Substitutions in a four-helix minibinder against a GIY-YIG domain-containing protein

The target is a GIY-YIG domain-containing protein from an unclassified Aquimarina, and it belongs to a family best known for enzymes that cut DNA. The surface considered here poses a problem of charge. Lysines and arginines crowd it, spread over helices, strands and flexible loops, with a histidine, a tyrosine and a few small polar residues among them. Acidic side chains are the obvious partners, but charged groups must give up water to pair, and long basic side chains also offer greasy stretches that a nonpolar group can cover. A binder therefore has to settle, position by position, between charge, polarity and bulk. Structures and effects alike are computed, read from a structure prediction model's appraisal of each interface and not from any experiment.

Target sequence: MLSKLKKAVDNKGVYDLIIKNADDLEQAYVGQSKNIFKRMQRHFGKSGKLKSAQEVIQGVTHKMAGSTKAEREIYEQFIIAEKYGGVIKDKSIFKKLLNKVNPVGGRYDLNSVGGLRKFKQKAREIAEKYNLPKEYQQINLN
Starting binder sequence: MKEEEVLRGIGMSDEEIEEFFEVIKEDPEIEAGFKSAVKESPEVAHDFRDRREDEIDEIKEELARR

The starting binder, the first baseline, meets the target mainly through its fourth helix, which is rich in acidic residues. In the model, binder Asp47 pairs with target Lys49, binder Glu53 with target Arg39 and Arg42, binder Glu55 with target Lys69, and binder Asp57 with target Arg42. Binder Glu16, on the second helix, reaches target Lys46.

The first design places tryptophan in place of Asp47, on the fourth helix. It is expected to reduce affinity greatly, and the baseline stands. Asp47 forms a salt bridge with target Lys49, lies against Lys49 and Lys100, and hydrogen-bonds to the backbone of Val101. The model finds no trustworthy placement for the tryptophan, probably because a large aromatic group cannot replace a small negative one among lysines.

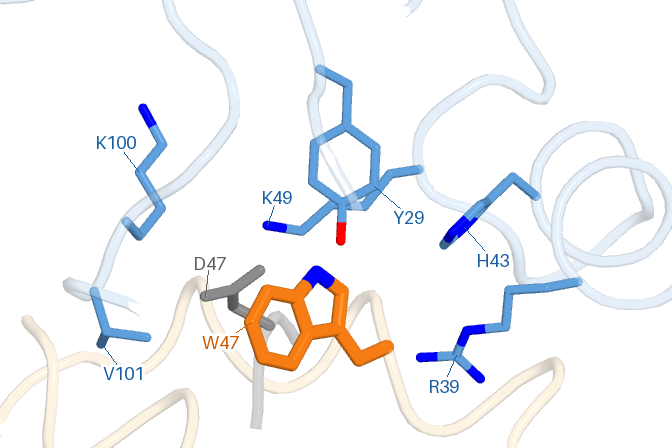
Tryptophan in place of Asp47 (old side chain gray, new one orange, target residues blue), laid onto the earlier pose near target Tyr29, Arg39, His43, Lys49, Lys100 and Val101. Each close-up shows one of several predicted models, with close polar atoms joined by dashes; the text follows the consensus of the predictions, so the two can differ.

The next design combines isoleucine in place of Glu40, on the third helix, with serine in place of Glu55, on the fourth. The pair is predicted to reduce affinity, so the baseline is kept. Glu40 has only a marginal contact with target Lys91, whereas Glu55 forms a salt bridge with target Lys69. The new interface is not modelled with confidence. Serine's lack of charge is a likely part of the loss, though the two substitutions are not separated.

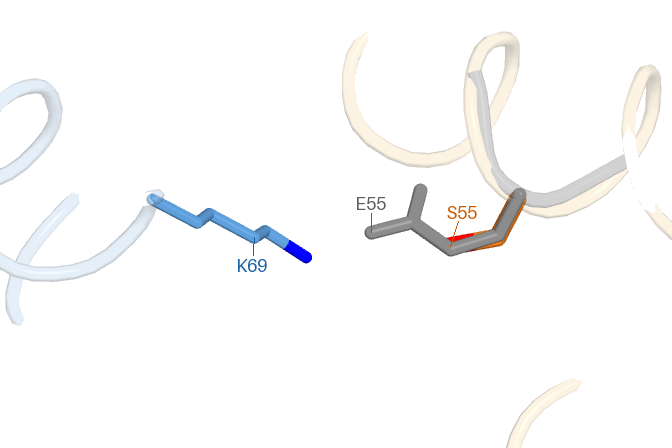
Serine in place of Glu55, with target Lys69.

Another pair follows on the fourth helix: alanine in place of Asp47 and glutamate in place of Asp50. Affinity is expected to fall sharply, and the baseline does not change. Alanine has nothing to offer target Lys49 or the backbone of Val101. Asp50 lies against target His43, and its own backbone hydrogen-bonds to target Arg39; glutamate keeps the charge but is longer. No reliable pose emerges, and the loss cannot be divided between the two, although losing the charge at position 47 plausibly contributes.

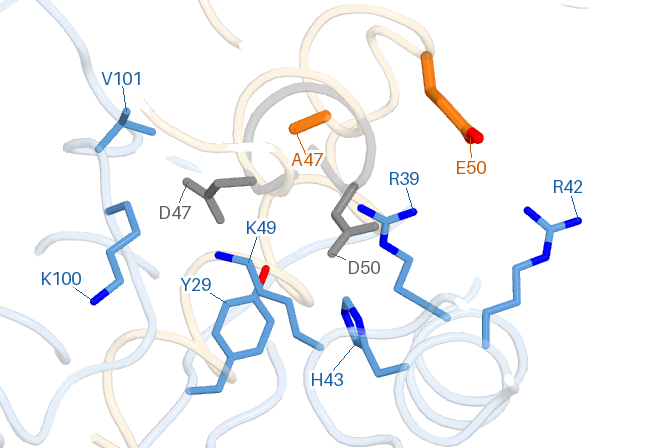
Alanine in place of Asp47 and glutamate in place of Asp50, laid onto the earlier pose near target Tyr29, Arg39, Arg42, His43, Lys49, Lys100 and Val101.

In the next design, leucine stands in place of Glu53, in the middle of the fourth helix. This substitution is expected to enhance affinity, and the design becomes the baseline. Glu53 makes salt bridges with target Arg39 and Arg42; leucine gives these up but still lies against both arginines. Nearby, binder Asp50 gains hydrogen bonds to target His43 and to the backbone of Lys49, while binder Glu43 loses its contact with Lys100. One inference is that nonpolar cover over the arginines' greasy stretches is worth more here than charge pairing that must be paid for in lost water.

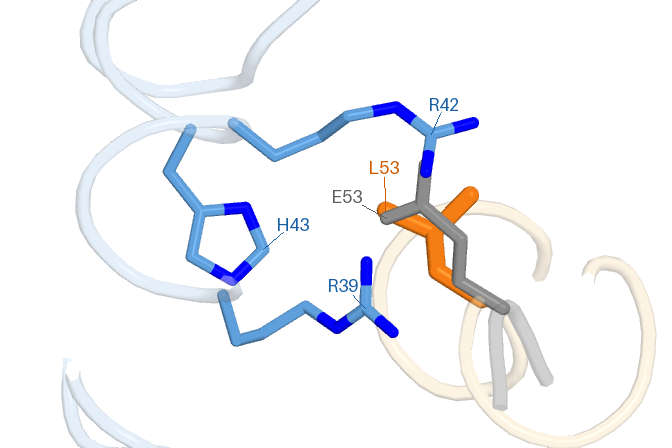
Leucine in place of Glu53, with target Arg39, Arg42 and His43.

Proline in place of Asp50 and isoleucine in place of Arg51 are then introduced together on the fourth helix. A large drop in affinity is predicted, leaving the baseline as it is. Asp50 now hydrogen-bonds to target His43 and to the backbone of Lys49, and Arg51 forms a salt bridge with target Glu76 and rests on Pro103. Neither newcomer is placed with confidence. Proline, which fits poorly inside a helix, may be the heavier burden, but the pair leaves this unproven.

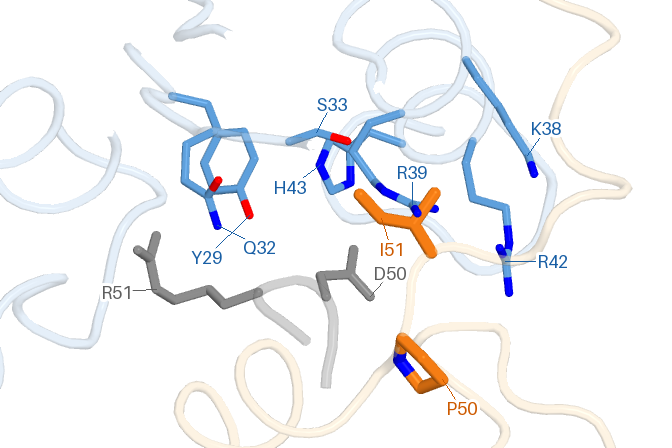
Proline in place of Asp50 and isoleucine in place of Arg51, laid onto the earlier pose near target Tyr29, Gln32, Ser33, Lys38, Arg39, Arg42 and His43.

On the first helix, valine is tried in place of Ile10. The design is expected to reduce affinity, and the baseline holds. The hydrogen bond from this residue's backbone to target Lys51 survives. Elsewhere, binder His46 loses its contacts with target Ser47 and Lys49, and binder Asp47 loses its hydrogen bond to Tyr29, while binder Asp50 gains a salt bridge with Lys49. Valine is slightly smaller than isoleucine, but the contacts do not show clearly why that matters.

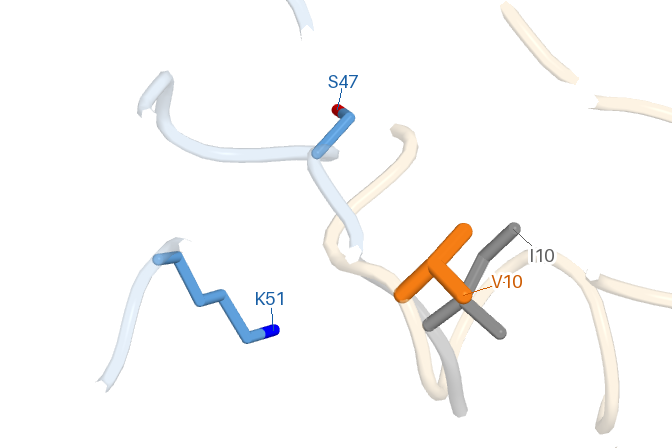
Valine in place of Ile10, with target Ser47 and Lys51.

Tyrosine in place of Arg49, on the fourth helix, is also predicted to weaken binding, and the baseline is retained. Arg49 hydrogen-bonds to target Ser47, both side chain and backbone, despite sitting near the like charge of Arg42. Tyrosine hydrogen-bonds to Arg42 instead and leaves Ser47. Binder Ile10, Asp47 and Asp50 also lose hydrogen bonds, to target Lys51, Tyr29 and His43. Easing the charge clash evidently does not make up for these losses in the model.

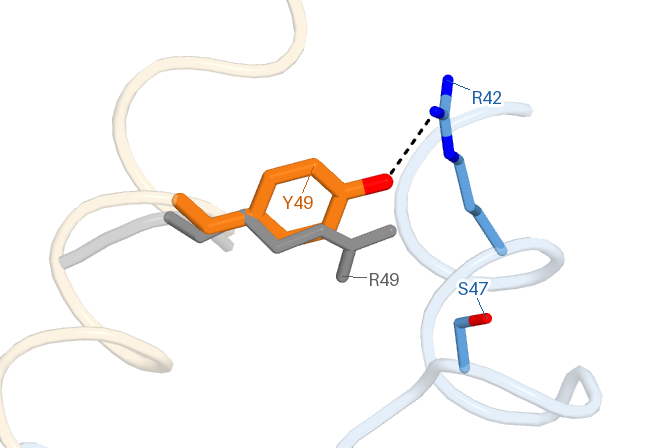
Tyrosine in place of Arg49, with target Arg42 and Ser47.

The next substitution is arginine in place of Asp47. Its expected effect is a severe loss of affinity, and the baseline remains. In the current baseline Asp47 hydrogen-bonds to target Tyr29 and to the backbone of Lys100 and Val101, besides its salt bridge with Lys49. The model cannot settle the arginine, and a simple reading is repulsion: a positive side chain now faces a lysine-rich patch.

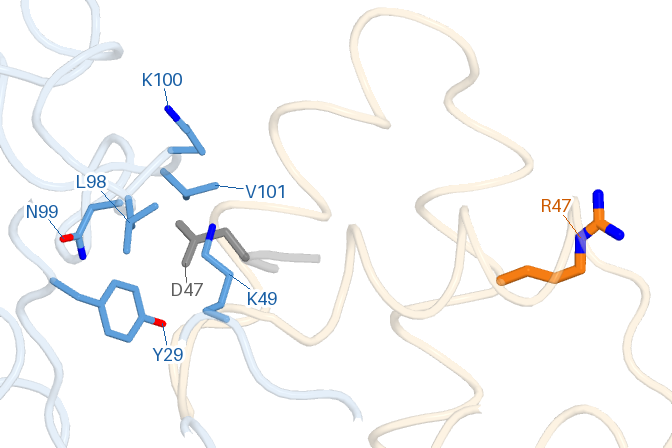
Arginine in place of Asp47, laid onto the earlier pose near target Tyr29, Lys49, Leu98, Asn99, Lys100 and Val101.

At the neighboring position 51, glutamine in place of Arg51 is expected to enhance affinity, and this design becomes the baseline. The arginine's salt bridge with target Glu76 and its contact with Pro103 disappear. Glutamine instead rests on target Val101 and hydrogen-bonds to its backbone. A neutral polar side chain probably suits this spot because it can still hydrogen-bond without adding positive charge to an already basic surface.

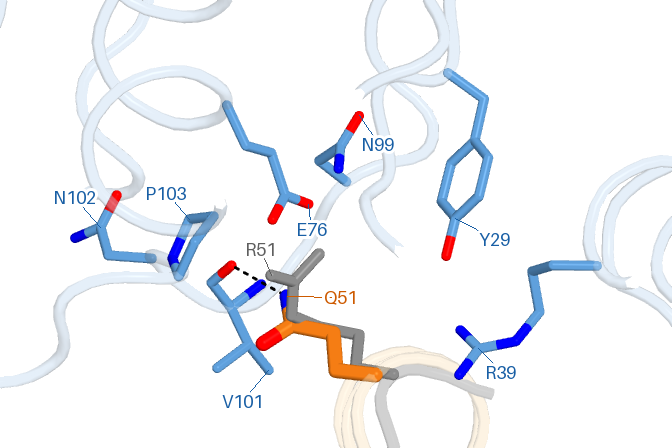
Glutamine in place of Arg51, with target Tyr29, Arg39, Glu76, Asn99, Val101, Asn102 and Pro103.

Tyrosine in place of Asp54, further along the fourth helix, is predicted to reduce affinity greatly, and the baseline is unchanged. Asp54 hydrogen-bonds to target Ser33 and to the backbone of Lys34, and forms a salt bridge with Arg39. Tyrosine has no confident position in the model. It is bulkier and carries no negative charge for Arg39, which likely accounts for much of the loss.

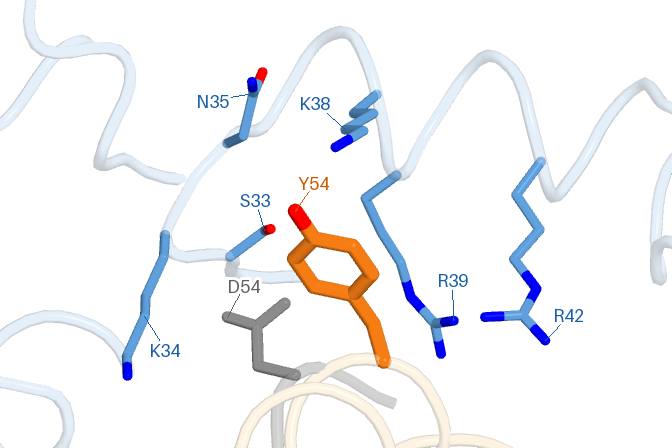
Tyrosine in place of Asp54, with target Ser33, Lys34, Asn35, Lys38, Arg39 and Arg42.

Phenylalanine in place of Asp47 brings another large expected loss of affinity, and the baseline stays in place. Asp47 still joins target Lys49 by a salt bridge and hydrogen-bonds to Tyr29 and to the backbone of Lys100 and Val101. Phenylalanine can form none of these side-chain bonds, a probable reason that its predicted pose is unreliable.

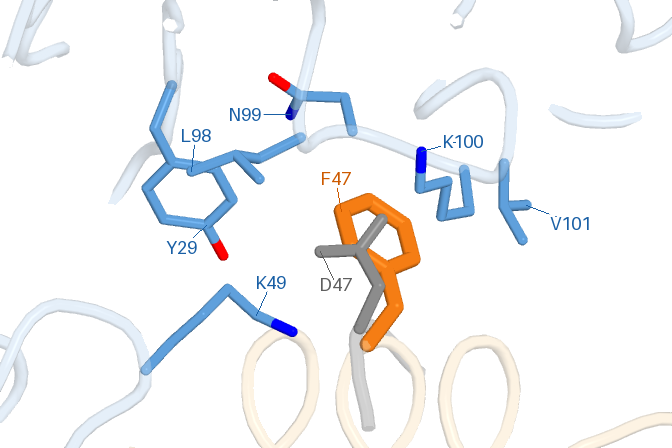
Phenylalanine in place of Asp47, with target Tyr29, Lys49, Leu98, Asn99, Lys100 and Val101.

Alanine in place of Glu22, on the second helix, is then paired with glutamine in place of Arg52, on the fourth. Together they are expected to enhance affinity, and the design becomes the baseline. Position 22 has no steady contact with the target before or after, and position 52 only grazes target Lys69 in both cases. Binder Asp50 gains a salt bridge with Lys49 but loses its hydrogen bond to His43, and binder Arg49 loses its bonds to Ser47. Removing a positive charge near Lys69 may help, but the gain belongs to the pair.

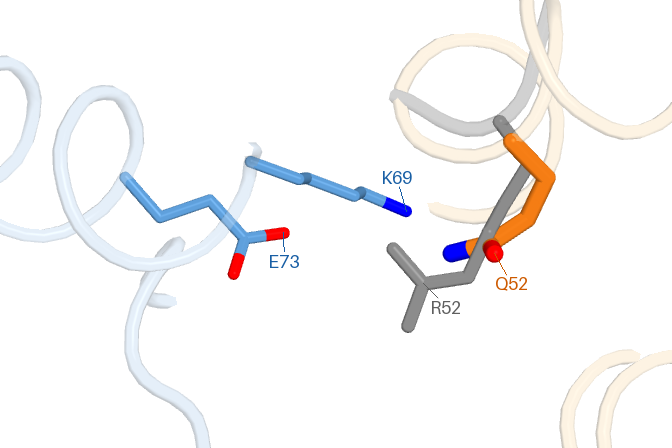
Glutamine in place of Arg52, with target Lys69 and Glu73.

Proline in place of Asp57, late in the fourth helix, is predicted to cost a great deal of affinity, and the baseline is not replaced. Asp57 forms a salt bridge with target Arg42. Proline removes that charge and also tends to disturb a helix, and either could explain why the model no longer finds a dependable pose.

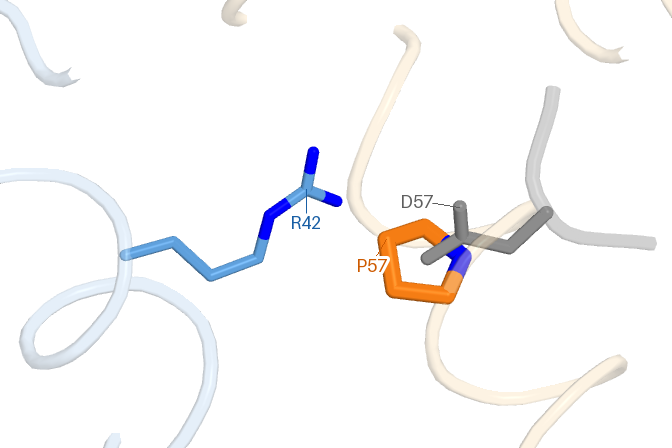
Proline in place of Asp57, with target Arg42.

Position 53 returns with glutamate in place of Leu53, now within the improved baseline. The expected result is a marked reduction in affinity, so leucine stays. Glutamate regains salt bridges with target Arg39 and Arg42 and still lies against both, yet binder Asp54 loses its salt bridge with Arg39 and binder His46 its hydrogen bond to the backbone of Ser47. Competition between two acidic residues for one arginine is a possible reason.

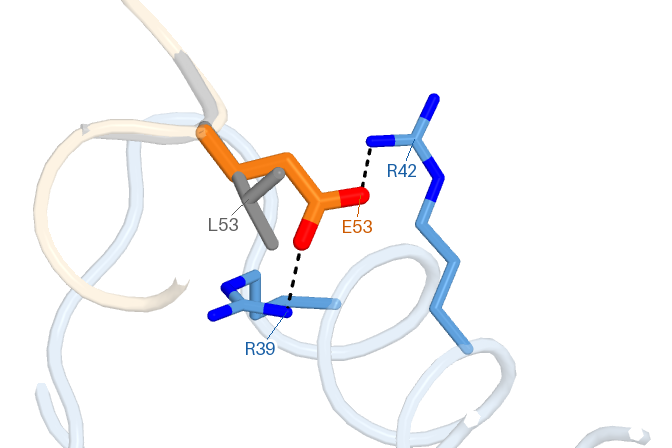
Glutamate in place of Leu53, with target Arg39 and Arg42.

Isoleucine in place of Phe48 and valine in place of Asp50 come together on the fourth helix. Affinity is expected to drop heavily, and the baseline persists. Phe48 has only a slight contact with target Val101, while Asp50 lies against His43 and forms a salt bridge with Lys49. The model is unsure of both new side chains. Valine cannot pair with the lysine, a plausible cause, though the change at position 48 is not ruled out.

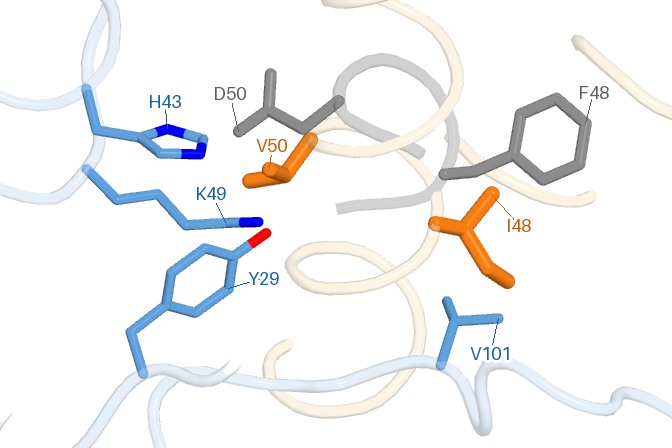
Isoleucine in place of Phe48 and valine in place of Asp50, laid onto the earlier pose near target Tyr29, His43, Lys49 and Val101.

Leucine in place of Asp50 is next joined by tyrosine in place of Lys60, near the end of the fourth helix. The model again anticipates a much weaker interface, and the baseline is kept. Leucine lies against target His43 and Lys49 but loses the salt bridge with Lys49. Tyrosine has no steady contact, where Lys60 sits near the like charge of Arg42. The missing negative charge at position 50 is the likelier problem, but the two effects remain entangled.

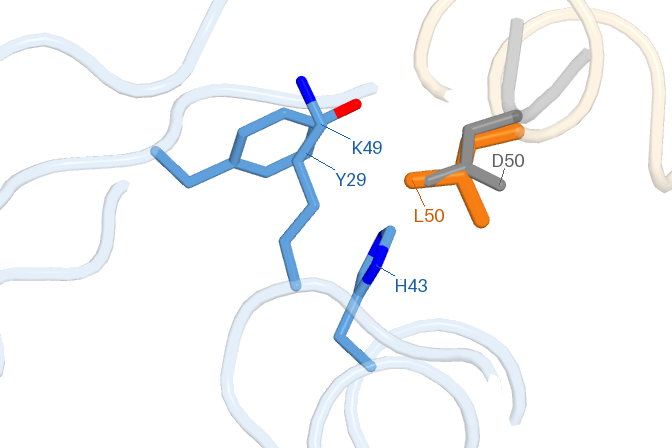
Leucine in place of Asp50, with target Tyr29, His43 and Lys49.

Finally, isoleucine in place of Glu16, on the second helix, is expected to reduce affinity, and the baseline is carried through. Glu16 forms a salt bridge with target Lys46; isoleucine touches nothing steadily. Binder His46 also loses its hydrogen bond to the backbone of Ser47. A nonpolar side chain has no charge to offer the lysine, which fits the predicted loss.

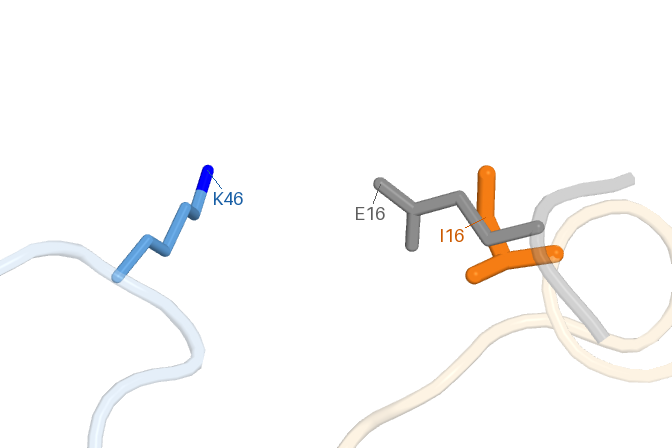
Isoleucine in place of Glu16, with target Lys46.

The best design overall is therefore the baseline carrying Ala22, Gln51, Gln52 and Leu53. It is predicted to bind far more strongly than the starting binder, and its modelled interface is confident.

Final binder sequence: MKEEEVLRGIGMSDEEIEEFFAVIKEDPEIEAGFKSAVKESPEVAHDFRDQQLDEIDEIKEELARR

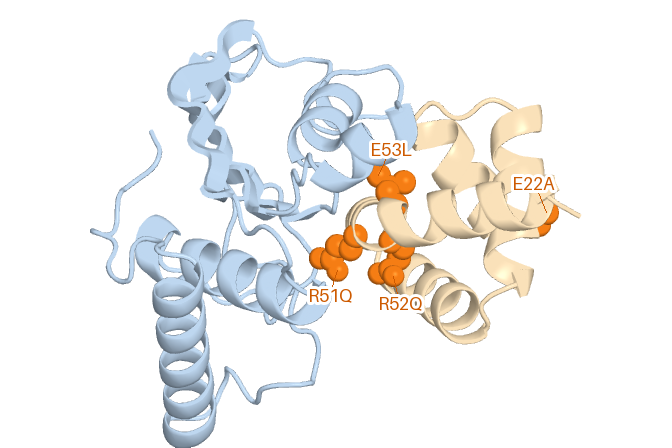
The whole final complex, with the target pale blue, the binder pale orange, and the side chains that differ from the start as orange spheres.

What this target wants, as far as the predictions go, is a fourth helix that is acidic at chosen points but not everywhere. Position 47 calls most clearly for aspartate, which answers target Lys49, Tyr29 and the backbone of Lys100 and Val101; tryptophan, phenylalanine and arginine each fail there alone, and alanine fails in company. Aspartate is also favored at position 54, beside target Ser33, Lys34 and Arg39, and probably at position 50, near His43 and Lys49, although every change at 50 came with another. Glutamate suits position 16, facing Lys46, and probably position 55, facing Lys69, where the only test was again a pair.

Between these charges, position 53 favors leucine against Arg39 and Arg42, a preference that holds in both directions of the exchange. Position 51 favors glutamine, a neutral polar side chain beside Val101. Glutamine at position 52 is supported only together with Ala22. Arginine at position 49 is preferred to tyrosine, and isoleucine at position 10 to valine, the latter for reasons the contacts leave open.

The predictions advise against large aromatic or positive side chains at position 47, and against trading aspartate for tyrosine at 54. Proline is best avoided within the fourth helix, though its failure at position 57 does not show whether the lost charge or the strained helix matters more. Nor is adding a salt bridge always an improvement: at position 53, more charge pairing goes with weaker predicted binding.